An arginine, separated from another by a lone glycine, marked one loop of the binding site on the target, flavin reductase from Propionibacteriales. The site also included an arginine-rich helix and a loop rich in proline and glycine. The binder was a 68-residue minibinder built mostly of strands. Every structure here was predicted, and every outcome was inferred from those predictions without any measurement.

Target sequence: MTIHTSHPFLDPEGDRDPVRRLRGRQGATVSLWTAGDDGDRSGLTVSSWMVAGGEPGRVLALLDPDADLTEALLETGRGVVQLLAWPDRGLAEAFAGTAPAPGGPFRMAEWVDTAYGPRLDHATTWALVSLESDAPVGWSTLVTCTLDEVVVGEDHDPLVHRRGRFSPPSA

Starting binder: SKYIPYKYGYLFENPDITFLSSEYEEDEDGDDFTTYAYYEDGDGDKYVFITEYDDDKDEYYLYLEKEV

The two are predicted to dock like this:
Amino acid sequence: MTIHTSHPFLDPEGDRDPVRRLRGRQGATVSLWTAGDDGDRSGLTVSSWMVAGGEPGRVLALLDPDADLTEALLETGRGVVQLLAWPDRGLAEAFAGTAPAPGGPFRMAEWVDTAYGPRLDHATTWALVSLESDAPVGWSTLVTCTLDEVVVGEDHDPLVHRRGRFSPPSA
Amino acid sequence: SKYIPYKYGYLFENPDITFLSSEYEEDEDGDDFTTYAYYEDGDGDKYVFITEYDDDKDEYYLYLEKEV
């Protein structure tokens, strides 16, 4: 338990977890996944994802099965994937659950409504995706989505996350 | 709410909060760190949101404390 009345690091059963440490070392470009319609929007910051070439192209991600985004994607079969940049790091923390966002993280930015879900208004690279399949993999839900539409724009200061930290653009 | 990045963020008594400042504290080798983010709500109550990163498990532990 990590609430303000409990010490969060008092479970020493797992000294090191080499699989989790490997995940931290891998790092990734940070995407934001969004889904849902008017009044029931959800989003999740995702770093465990990859793009597969093909016809159609696809994107795969390891999602938290308990996240609202995961539930919405499985129910509607549609989502939006947008790349985040360094100025978006606060938004990334909010949608990751590592910073407070009372009233919800959608208040922190401007959005365009789409048939696939809300899209971050200032995002320059984004995709509309359709769920093709899902399966449990370890503690995650693996989703495979087809890329129905892809927009690629200016790529300034891409957000990268590794070992709990976002990298500044010049690092 | 299900969206709140800090899953106990709804424990703010007044959700009209303002960010004041933040600070970081790293261990000796820089593997683990703690972030302290300070907030004030609309009633003037002050809070610290604490984020502890555990590099051995690639995990965050989060909690919110009201300052007295």

Each step applied a mutation to the best design so far. The first was P5E, in the binder's first strand, where the proline had rested against target G97, A99 and P100. The variant ranked far lower and was dropped. It could not be placed on the target with confidence, perhaps because a charged, flexible glutamate was a poor substitute for a compact ring on this nonpolar surface.

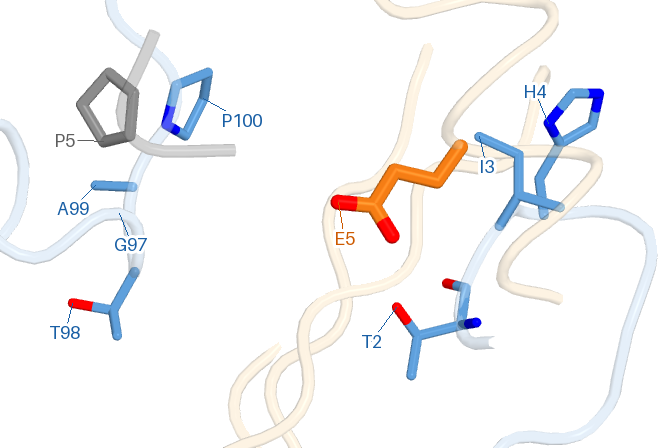
P5E laid onto the earlier pose near target G97, A99 and P100, with the old side chain gray, the new one orange and target residues blue. Throughout, dashed lines are the polar contacts of just the one model drawn; some don't hold up in repeat predictions, and the text doesn't count them.

Step 2, L62H, replaced a leucine in the fifth strand that touched target T98. The mutation was predicted to be harmless, but with no advantage it was not kept. The histidine still met T98, and added contact with target I3 and a backbone hydrogen bond with H4. The pose shifted, bringing binder L11 against target P100 and binder F12 against target A99, yet the extra contacts did not lift the ranking.

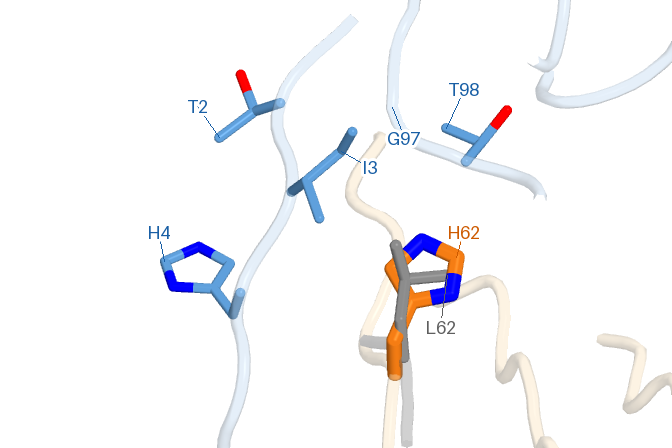
L62H beside target I3, H4 and T98.

In step 3, L62W put tryptophan in place of the same leucine next to target T98. This was predicted to impair binding severely, and leucine stayed. No reliable pose emerged. Since leucine and histidine were both accommodated, the larger double ring may have exceeded the room available.

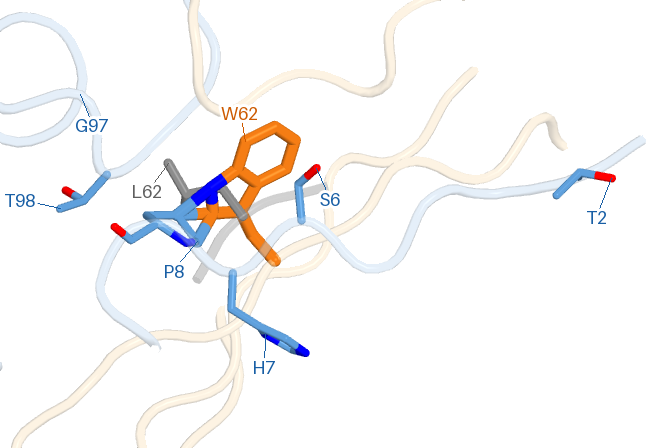
L62W with target H7, P8, G97 and T98.

Step 4 made F12N in the binder's first helix, where phenylalanine had lain against target P100 and P102. It ranked far higher and became the best design so far. The asparagine hydrogen-bonded to the backbone of target A101, while its own backbone bonded to that of G103. The binder also shifted: its Y8 reached the backbone of target G97, its L11 met P100, and its D55 lost a salt bridge with R25. A loop with few polar side chains still offers polar backbone groups, and a small amide probably matched these better than an aromatic ring did.

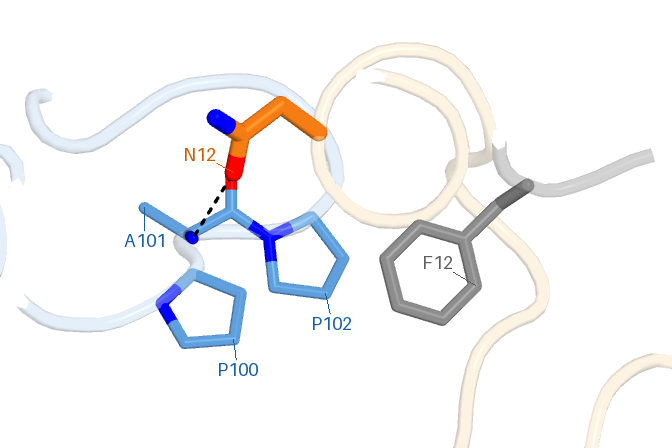
F12N near target P100, A101 and P102, with the old binder laid onto the new pose.

Step 5, D56A, removed a loop aspartate that touched target R16, formed a salt bridge with it and shared a backbone hydrogen bond with D17. The ranking hardly moved, so aspartate remained. Alanine gave up the salt bridge but preserved the packing and the backbone bond, suggesting that this charge pair was dispensable. Elsewhere, binder Y61 met target T2, and binder E59 stopped packing against target R20.

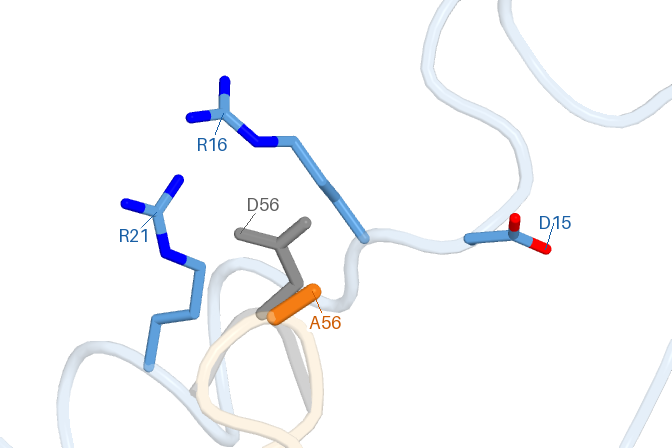
D56A alongside target D15, R16 and R21.

The mutation in step 6 was Y61E, at a fifth-strand tyrosine that leaned on target H4. It was predicted to be harmless and was not carried forward. Glutamate found no lasting partner on the target, and binder E59 again lost its packing against target R20. The contact with H4 apparently contributed little.

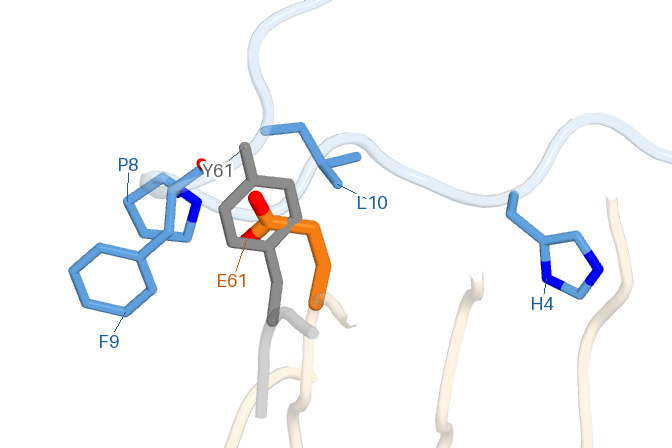
Y61E with target H4, P8, F9 and L10.

Step 7, D55K, reversed the charge of a loop residue that formed a salt bridge with target R163. The prediction was that this would be very harmful, and it was discarded. The binder no longer had a dependable placement. The likely cause was the exchange of an attraction for a repulsion in an arginine-rich region.

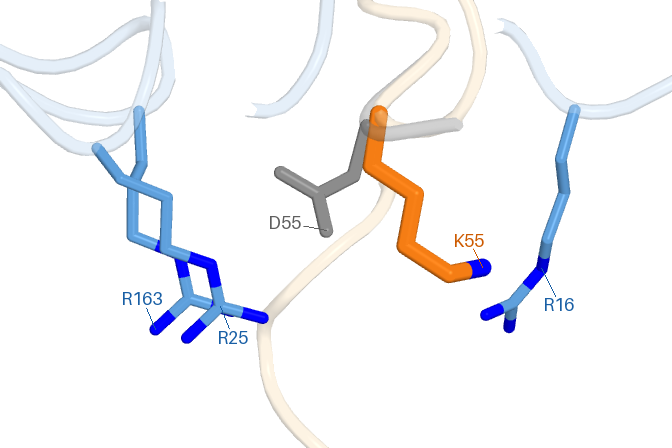
D55K among target R16, R25 and R163.

Step 8 introduced D58R in the fifth strand. The aspartate had nestled against target R20 and G24, with a salt bridge to R23 and backbone-mediated hydrogen bonds to R23 and G24. The variant ranked far below the best design so far and was set aside. Its pose was too uncertain to interpret, but a long, positive side chain plausibly both crowded this spot and repelled the nearby arginines.

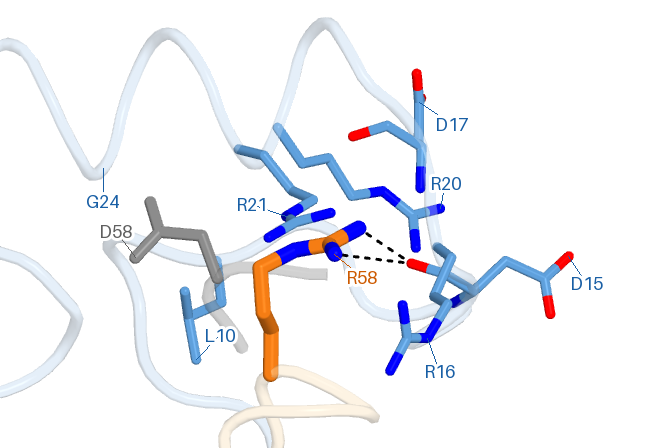
D58R near target R16, R20, R21 and G24.

With D55N, step 9 swapped the aspartate paired with target R163 for a neutral amide of similar shape. The mutation was predicted to impair binding, and aspartate was retained. Asparagine still reached R163, though with a hydrogen bond in place of the salt bridge. Together with D55K, this pointed to charge as the important property: negative ranked highest, neutral lower and positive far lower.

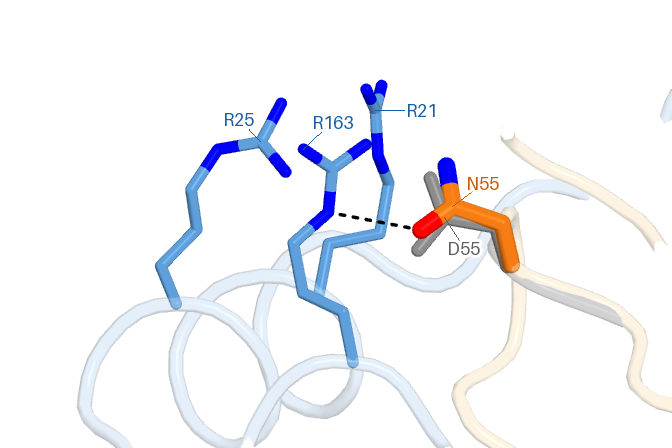
D55N with target R21, R25 and R163.

In step 10, Y63W enlarged a fifth-strand aromatic residue that lay against target S6 and H7. The two designs ranked about level, so tyrosine stayed. Tryptophan touched target P8 instead. As with Y61E, the exact contacts with the target's N-terminal stretch seemed to matter little.

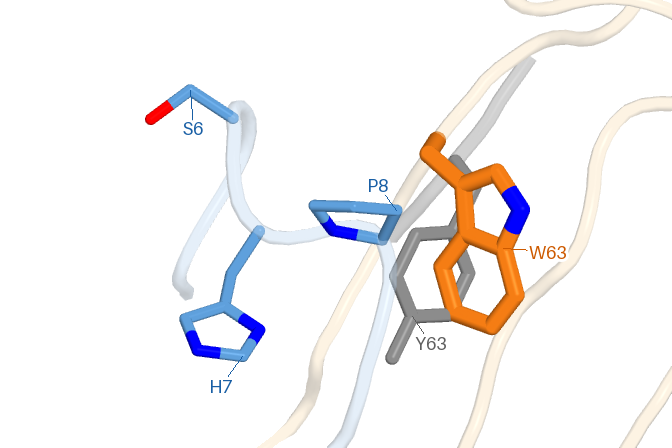
Y63W beside target S6, H7 and P8.

Step 11, F33Y, added a hydroxyl to a third-strand ring that covered target G164 and R165. This variant ranked lower and was not kept. Tyrosine remained against R165, but its packing on G164 gave way to a hydrogen bond with that residue's backbone. The bond may not have repaid the loss of close packing and the cost of taking a hydroxyl out of water.

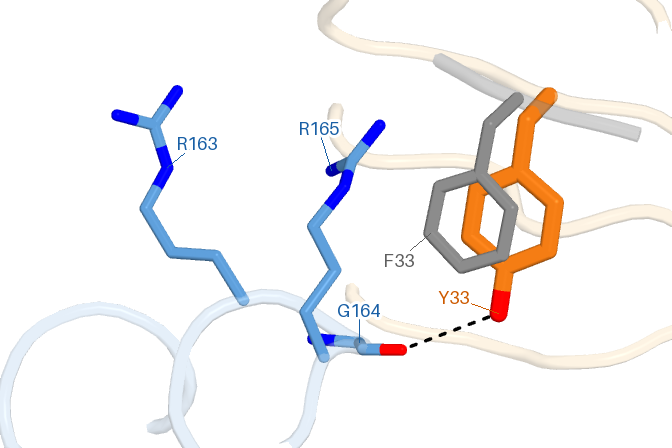
F33Y next to target R163, G164 and R165.

Step 12 was A37R, at a third-strand alanine with no persistent target contact. Predicted to improve binding, it joined F12N in the best design so far. The arginine formed a salt bridge with target E93, although binder Y24 lost a hydrogen bond to target R165 and binder E59 its packing against R20. A positive charge probably suited this position because the long side chain could reach an acidic residue on an otherwise largely basic site.

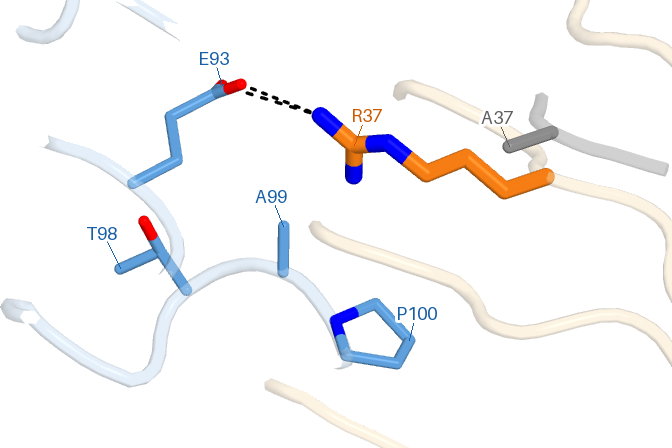
A37R with target E93, T98, A99 and P100.

In step 13, E23L replaced a second-strand glutamate that had no regular partner on the target. Predicted binding was essentially unchanged, and the mutation was left behind. Leucine did not engage the target either, which may explain the indifference. A backbone hydrogen bond appeared between binder D31 and target R165 without evident benefit.

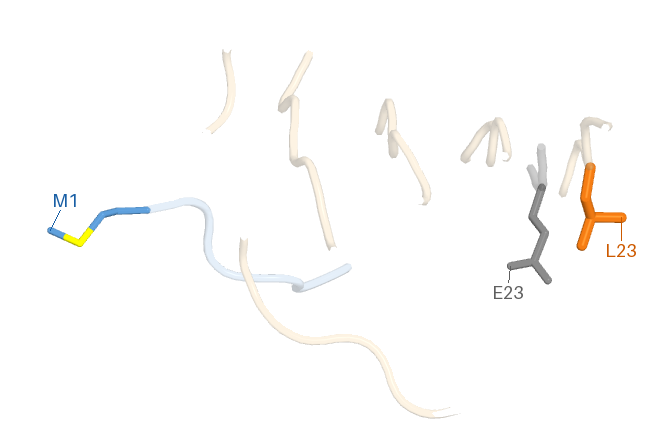
E23L and target M1.

Step 14, I17A, shortened a loop residue that touched target P102. It was predicted to be helpful and was carried forward. Alanine maintained the contact with P102, which binder Y39 now shared. Binder R37 also settled against target A99, and the backbone of binder P15 hydrogen-bonded to target R107. The smaller side chain may have let its neighbors approach the target loop more closely.

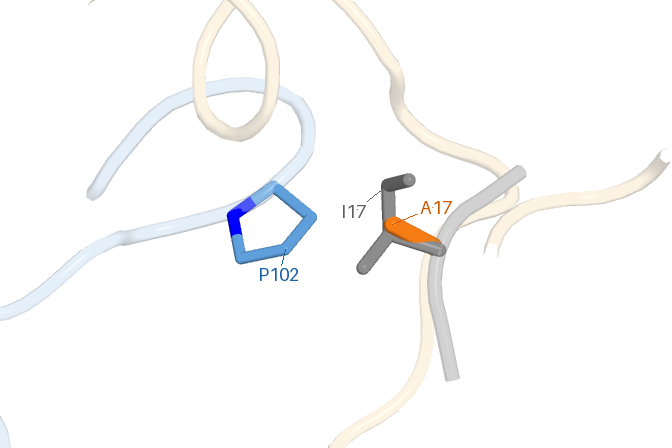
I17A beside target P102.

Step 15 made Y8L in a binder loop, where tyrosine had hydrogen-bonded to the backbone of target G97. The variant ranked higher and became the best design so far. Leucine had no sustained contact with the target. Binder N12 gained packing against target A101, while the bond between binder P15 and target R107 disappeared. These contacts did not clearly explain the gain.

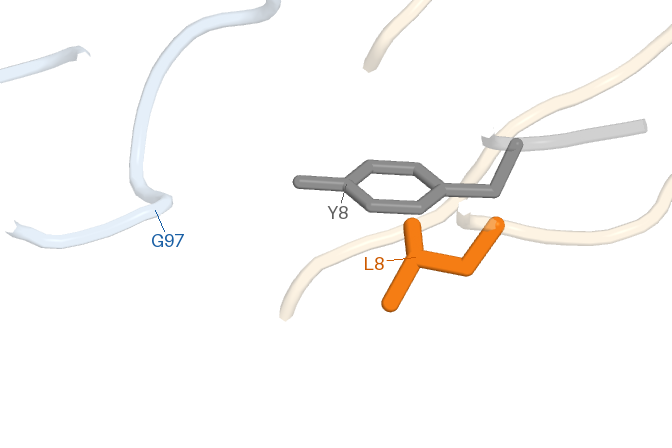
Y8L near target G97.

In step 16, F49L replaced a fourth-strand ring that spanned target T98, A99 and P100. The mutation was predicted to be very harmful, so phenylalanine stayed. Leucine reached only P100, and packing was also lost between binder N12 and target A101 and between binder Y39 and target P102. The broad, flat ring probably supported the fit along this whole loop.

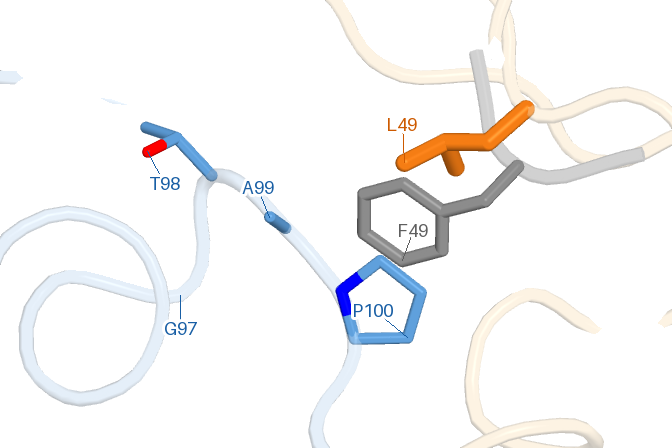
F49L with target G97, T98, A99 and P100.

The best design overall came from step 15 and carried Y8L, F12N, I17A and A37R. It ranked far higher than the start, and its interface was predicted with confidence.

Final binder: SKYIPYKLGYLNENPDATFLSSEYEEDEDGDDFTTYRYYEDGDGDKYVFITEYDDDKDEYYLYLEKEV

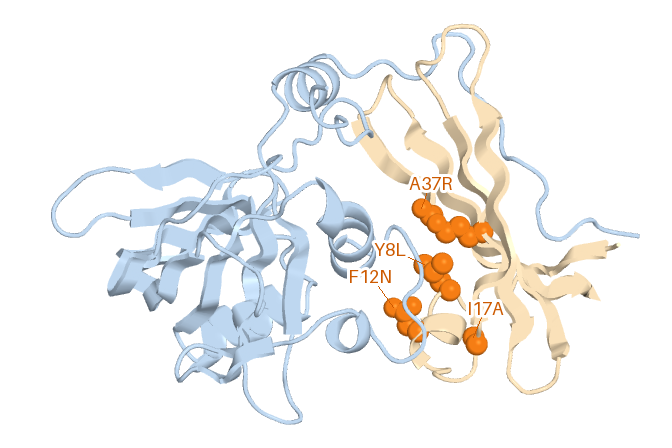
The final complex, with the target pale blue, the binder pale orange and the side chains that differ from the start as orange spheres.

Along the target loop from G97 to G104, the predictions favored close nonpolar packing combined with hydrogen bonds to the backbone. On the binder, that meant phenylalanine at 49, a small amide at 12 and a small side chain at 17, with arginine at 37 reaching target E93. Proline was preferred to glutamate at binder position 5, and leucine to tyrosine at 8, although neither touched the target steadily in the final model.

Facing the target's arginines, the predictions favored aspartate at binder positions 55 and 58, paired with target R163 and R23, and phenylalanine at 33 over target G164 and R165. Binder positions 23, 56, 61 and 63 tolerated the mutations tried. The changes to avoid were a positive charge at 55 or 58, loss of the negative charge at 55, a hydroxyl on the ring at 33, leucine in place of the ring at 49, and the bulk of tryptophan at 62.